Mutating a minibinder against a YfiR family protein

The target was a YfiR family protein from Ideonella.

Target sequence: MRSVFFIATPPAPPHGRWTGVAIALLGLSPWAQAGTPLAAAESEFAPAEVVSRIVAYTRWPGEPRPLVACISRQADDTAALLARLQAPEAPRPLVARDIAVDTAVPSTCDLVYFMGWTPARQQAALRDLAQRPVLTIGPGADFCSDGGMFCLDSRSDGTHFEVNLDAVARSGLRVHPQVLRLARLGGRTG

Starting minibinder: MSEEEDLKEALKLLFEAIDSGDDIEAKIVYRLIIAAFGDKEILEKLSEKEKEKIQKFEKKNFF

Predicted starting complex, target first:
Amino acid sequence: MRSVFFIATPPAPPHGRWTGVAIALLGLSPWAQAGTPLAAAESEFAPAEVVSRIVAYTRWPGEPRPLVACISRQADDTAALLARLQAPEAPRPLVARDIAVDTAVPSTCDLVYFMGWTPARQQAALRDLAQRPVLTIGPGADFCSDGGMFCLDSRSDGTHFEVNLDAVARSGLRVHPQVLRLARLGGRTG
Amino acid sequence: MSEEEDLKEALKLLFEAIDSGDDIEAKIVYRLIIAAFGDKEILEKLSEKEKEKIQKFEKKNFF
């Protein structure tokens, strides 16, 4: 439910406006109209931002090379993630591409973002990826239980995550502990 | 950022968690450090005081 709120000039109510002078002062608060279309993603860390920061704190074994990020196809999340991972400010050069859900993960993937997979196919894919240096990120606590590395948890104050330390350790990926600071992305003091 | 700078930042997080008594965070940070640096000679370059603090933490929490 997110479509109409942000064309948001408040409609004039048709009733009960006989003594509206005080209402005009409250209704004209500049703060009341600051709810711009960008605010939801920026004021609550969007999944794309969280994923980009996790990538920034992760190192793959072997020689430095461009990475392949494989993003499960979704209308909104996939486009945002593809754009964020390939943006000029991205943490490193990446080739980002979408992949179909519930299919075999291409062997070229260095990162897989799981979204919209059926539980059985997700479990099978995570078993196939286990012990390989492939960063796996997905939604919900079941993702970590299935052997995923980073399971995202949407909250009112943003996107949070948990880390499956056993999955990370088995993969050969090196994840810097600063990634844990992402769990407190709202209202932080340094 | 160099590997030494990465390790210093990681150790800062570890020692802050230890000093604050956040045992859950300290264990998580420690395991990430071992996964990232555990086979590298860079850990041998730590001061004796840093090594002692890590060893005391290991003994208390993992042995």
């Amino acid at each position: 439910m997110r479509s109409v709120f942000f064309i948001a000039t408040p409609p004039a109510p048709p009733h009960g406006r006989w003594t509206g002078v005080a209402i005009a002062l409250l209704g004209l608060s500049p703060w009341a109209q600051a709810g711009t279309p960008l605010a939801a993603a920026e004021s609550e860390f969007a999944p794309a931002e969280v994923v980009s920061r996790i990538v920034a704190y992760t190192r793959w074994p072997g020689e430095p090379r461009p990475l392949v990020a494989c993003i499960s196809r979704q209308a909104d999340d996939t486009a945002a993630l593809l754009a964020r991972l390939q943006a000029p400010e991205a943490p490193r050069p990446l080739v980002a591409r979408d992949i179909a859900v519930d299919t075999a993960v291409p062997s070229t993937c260095d990162l897989v973002y799981f979204m919209g997979w059926t539980p059985a196919r997700q479990q099978a894919a995570l078993r196939d990826l286990a012990q390989r240096p492939v960063l796996t990120i997905g939604p919900g606590a079941d993702f970590c239980s299935d052997g995923g590395m980073f399971c995202l948890d949407s909250r009112s104050d943003g996107t949070h995550f948990e880390v499956n330390l056993d999955a990370v350790a088995r993969s050969g990926l090196r994840v810097h502990p600063q990634v844990l600071r992402l769990a407190r992305l709202g209202g932080r003091t340094g | 950022m160099s590997e030494e700078e990465d390790l210093k930042e990681a150790l800062k997080l570890l020692f802050e968690a230890i000093d604050s008594g956040d045992d859950i965070e300290a264990k998580i940070v420690y395991r990430l450090i071992i996964a990232a640096f555990g086979d590298k000679e860079i850990l041998e370059k730590l001061s004796e005081k840093e090594k002692e603090k890590i060893q005391k933490f290991e003994k208390k929490n993992f042995f």

No affinities or structures were measured, so every pose and outcome described here is a prediction.

Round 1 combined L13F in the binder's first helix with A36L in its second, and the pair was expected to reduce affinity. Neither the starting design nor this variant settled into a reliable position on the target, so contacts could not explain the difference. The starting design remained the running best.

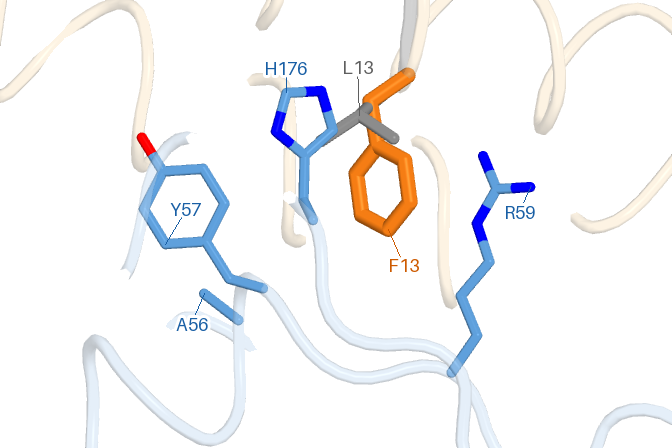
L13F near target Tyr57, Arg59 and His176, with the old binder laid onto the new pose (old side chain gray, new one orange, target residues blue). Dashes in these pictures mark polar contacts in a single prediction; some don't hold up in repeat predictions, and the text doesn't count them.

Round 2 tried D6E, which was expected to leave affinity about the same. A defined pose did emerge, with binder Glu6 forming a salt bridge to target Arg59 and a hydrogen bond involving the backbone with target His176. Plausible contacts did not amount to a gain, and the mutation was dropped.

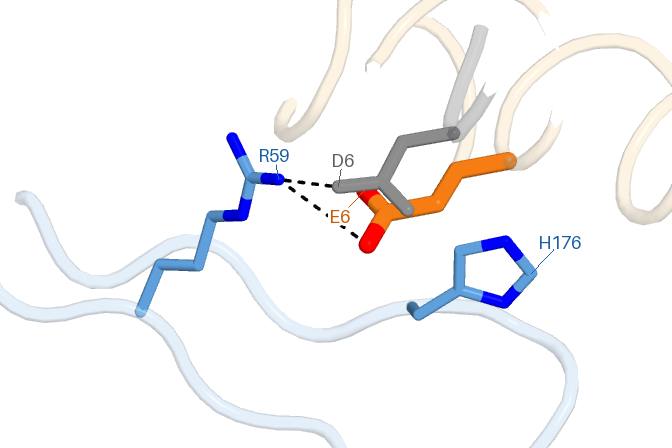
D6E with target Arg59 and His176.

In round 3, D6R was expected to enhance affinity, and it became part of the running best. Where Asp6 had no dependable placement, Arg6 lay against target Arg59 and His176 and also made the backbone hydrogen bond to His176. Two nearby positive charges would normally repel, but arginine's long chain and flat tip can stack against other side chains. That extra contact may have counted for more than the salt bridge glutamate offered.

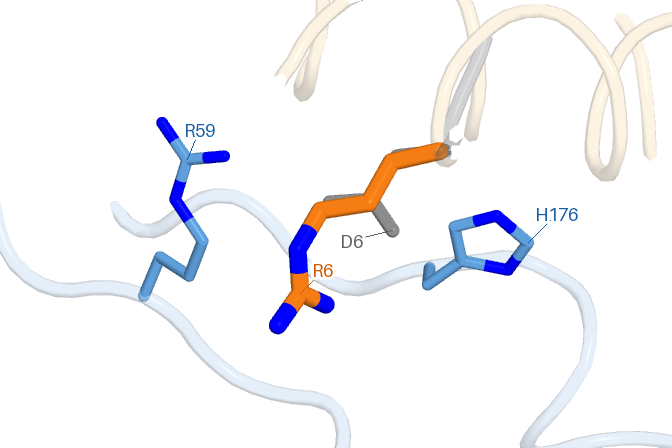
D6R beside target Arg59 and His176, with the old binder laid onto the new pose.

Round 4 brought R6P, K12R and L32F, together expected to reduce affinity sharply. The binding pose became uncertain. Binder Lys12 had lacked a regular partner, but Leu32 had nestled among target Leu165, Pro177 and Leu180, where phenylalanine may have been too bulky. Proline also removed the Arg6 side chain and could have distorted the first helix. All three were discarded.

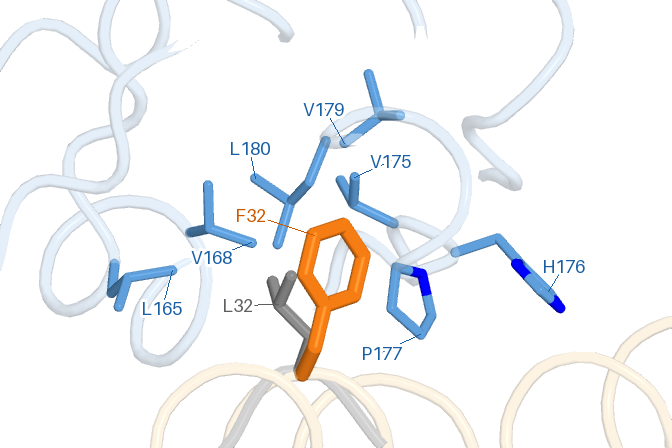
L32F among target Leu165, Val175, Pro177 and Leu180, with the variant laid onto the earlier pose.

For round 5, R6Q, L13E and E16F were expected to reduce affinity greatly, and none was kept. The variant could not be placed reliably. Besides replacing Arg6, it put a charge where binder Leu13 had covered target Pro177 and Gln178, a potentially costly change at a nonpolar contact. Binder Glu16 had only grazed target Arg181.

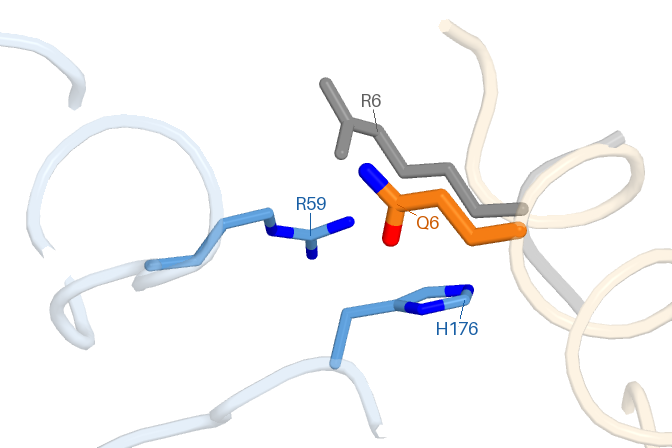
R6Q near target Arg59 and His176, with the variant laid onto the earlier pose.

Round 6 paired R6E with V29A. Affinity was expected to fall, and the running best stood. Glutamate had already done less well than arginine at binder position 6, while alanine shortened a side chain that had touched target Pro177. Since Glu6 had supported a defined pose in round 2 and did not here, Val29 probably helped seat the binder.

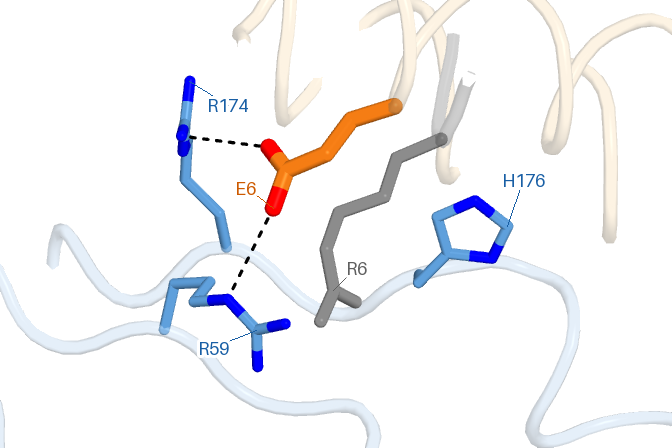
R6E with target Arg59, Arg174 and His176.

The round 7 mutations, E25Y and V29L, were expected to reduce affinity substantially and were set aside. No clear binding arrangement survived. Binder Glu25 had made no consistent contact, whereas Val29 had rested on target Pro177. Leucine may have fitted that space poorly, although the tyrosine could also have been responsible.

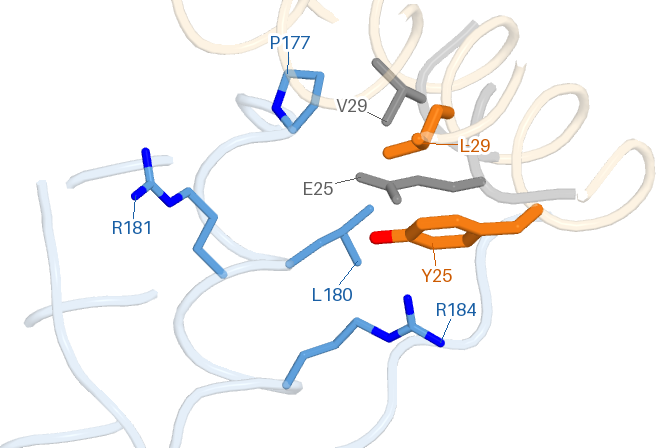
V29L and E25Y near target Pro177, Leu180, Arg181 and Arg184.

In round 8, A10L and A36M were expected to cause a large drop in affinity, so neither went forward. Binder Ala10 had sat against target His176 and Pro177, and Ala36 against target Arg174, with a backbone hydrogen bond. Alanine lets a helix approach closely, and larger side chains may have held the surfaces apart, consistent with the now uncertain pose.

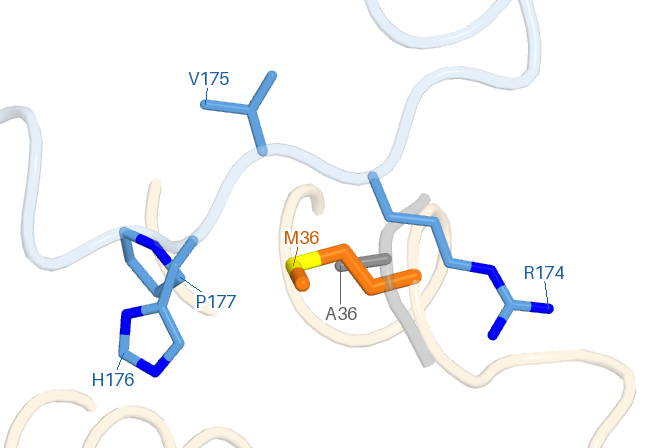
A36M beside target Arg174, Val175 and His176, with the variant laid onto the earlier pose.

Round 9 introduced E9R and A10E, which were expected to reduce affinity steeply and were rejected. The binder again lacked a dependable placement. Its Glu9 had merely brushed target His176, making position 10 the likelier problem, since a long, charged side chain replaced a small one pressed against His176 and Pro177.

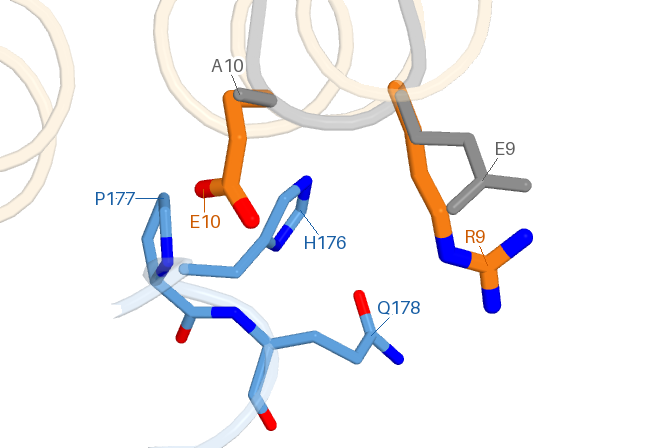
A10E and E9R near target His176, Pro177 and Gln178, with the variant laid onto the earlier pose.

With S20A and A35M, round 10 was expected to enhance affinity, and both joined the running best. Binder position 20 had no lasting target contact before or after. Ala35 had touched only target Ala169, but Met35 reached Val168 too, suggesting that a flexible, hydrophobic side chain suited this nonpolar patch. The pose shifted, costing binder Ala36 its hydrogen bond and close contact with target Arg174. Methionine was the more obvious contributor, though it was not tested alone.

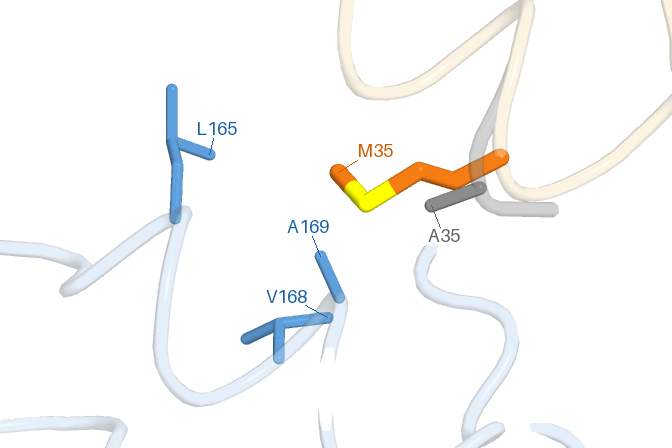
A35M with target Leu165, Val168 and Ala169.

Round 11 changed three residues through A10S, I28L and R31L, and a major reduction in affinity was expected. The pose became unreliable. Binder Ile28 had fitted against target Leu165 and Leu180, while Arg31 had lain along Leu165 and formed a salt bridge with target Asp166. Leucine could not supply that charge, and the subtler changes at positions 10 and 28 may also have disturbed the fit. The running best was unchanged.

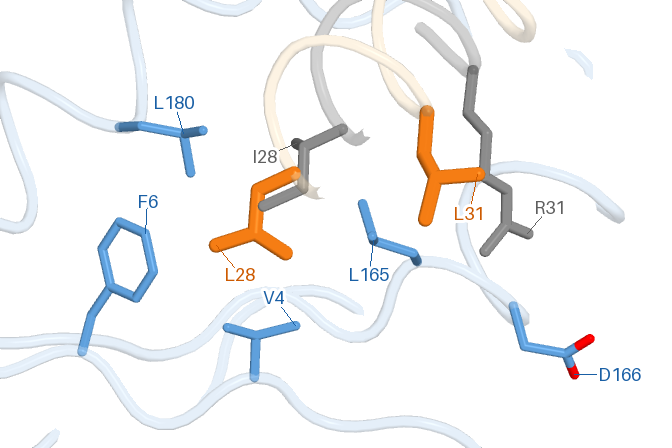
I28L and R31L near target Leu165, Asp166 and Leu180.

Round 12 tested R31K, A36V and F37L, a set expected to reduce affinity severely. It yielded no trustworthy pose and was abandoned. Lysine retained the charge of binder Arg31 but not its broad hydrogen-bonding tip. Valine added bulk where Ala36 had skimmed target Arg174 and Val175, and leucine removed the ring with which binder Phe37 had met target His176. Any of these could have mattered.

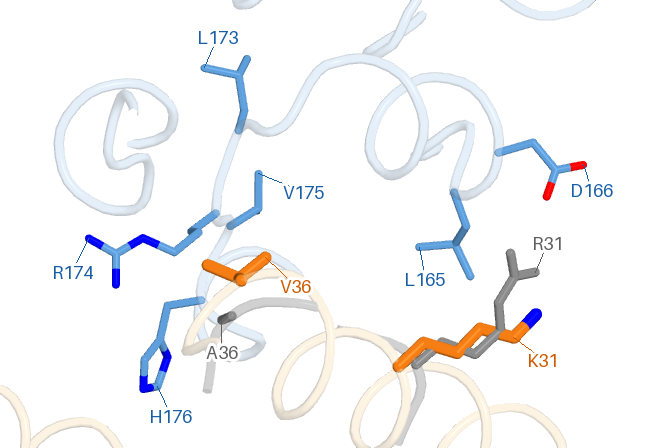
A36V and R31K near target Leu165, Asp166, Arg174 and Val175, with the variant laid onto the earlier pose.

In round 13, E3Q and E9P were expected to reduce affinity and were not retained. Binder Glu3 had formed a salt bridge with target Arg59, whereas neutral Gln3 only brushed target Arg174. Pro9 touched target Gln178 more fully than Glu9 had, but the missing charge pair or proline's strain on the helix may have outweighed that contact.

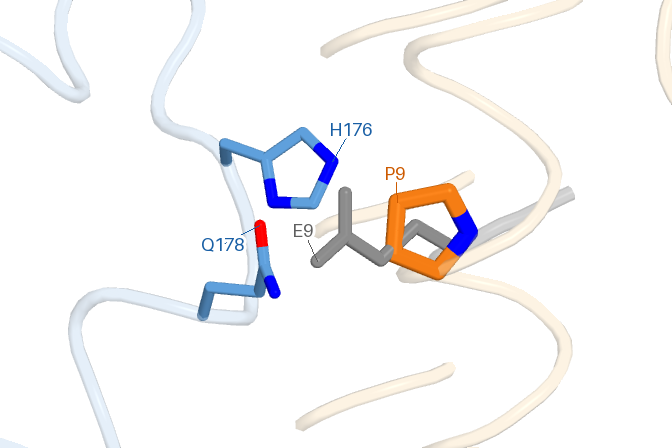
E9P with target His176 and Gln178.

Round 14 combined E25R, I34T and D39P. They were expected to enhance affinity greatly, and all entered the running best. Binder Glu25, which by then had a salt bridge with target Arg184, gave way to an arginine lying against target Leu185, presumably through its long hydrocarbon stretch. As the pose shifted, binder Glu9 gained contact with target His176, and Ala36 regained it with target Arg174. Binder positions 34 and 39 made no persistent target contact in either design, but could have influenced the helices' arrangement, so no single mutation earned the credit.

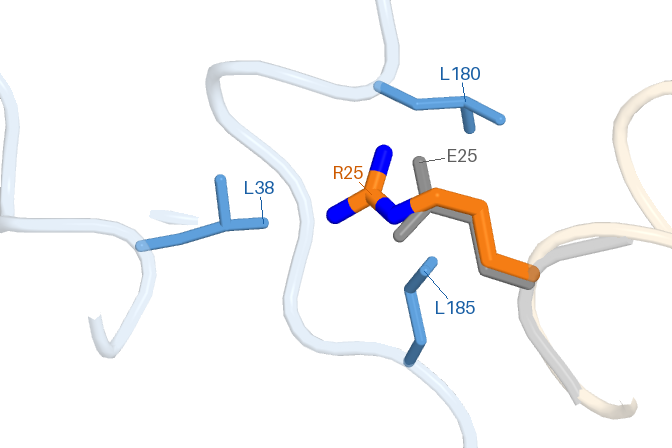
E25R near target Leu38, Leu180 and Leu185, with the old binder laid onto the new pose.

Round 15 made the single mutation L13I, which was expected to reduce affinity and was not adopted. Binder Ile13 kept leucine's contacts with target Pro177 and Gln178 and added Arg181. However, the pose moved and binder Glu9 lost its contact with Gln178. Isoleucine branches closer to the backbone, which may have nudged the helix out of place.

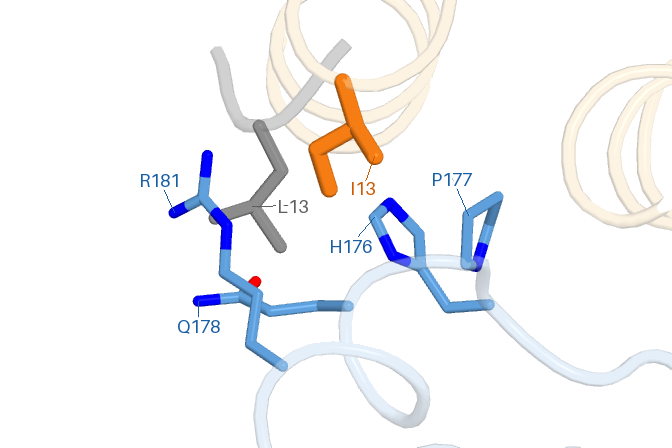
L13I with target His176, Pro177, Gln178 and Arg181.

The best design overall came from round 14 and carried D6R, S20A, E25R, I34T, A35M and D39P. It had a confidently modelled interface and was expected to bind far more strongly than the start.

Its sequence: MSEEERLKEALKLLFEAIDAGDDIRAKIVYRLITMAFGPKEILEKLSEKEKEKIQKFEKKNFF

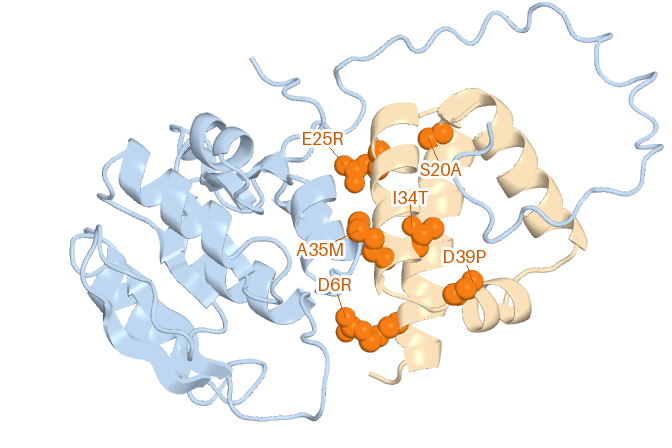
The final complex, with the target pale blue, the binder pale orange and side chains that differ from the start as orange spheres.

For this target, the predictions favored a hydrophobic face on the binder's second helix. Ile28, Val29 and Leu32 covered the patch formed by target Leu165, Val175, Pro177 and Leu180, with Met35 extending to target Val168 and Ala169. Binder Ile24 and Arg25 met target Leu185, and Arg31 supplied a positive partner for target Asp166. On the first helix, the preferred residues were an acidic Glu3 for target Arg59, a long Arg6 against Arg59 and His176, Glu9 beside His176 and Gln178, and Leu13 over Pro177 and Gln178. Small alanines suited the close approaches at binder positions 10 and 36.

The predictions argued against enlarging those alanines, putting charge at positions 10 or 13, placing proline in the first helix, and replacing Arg31 or reshaping the central hydrophobic residues. Most of these cautions came from combined mutations and remain tentative. The single mutations supported arginine over the acidic residues at position 6, and leucine over isoleucine at position 13.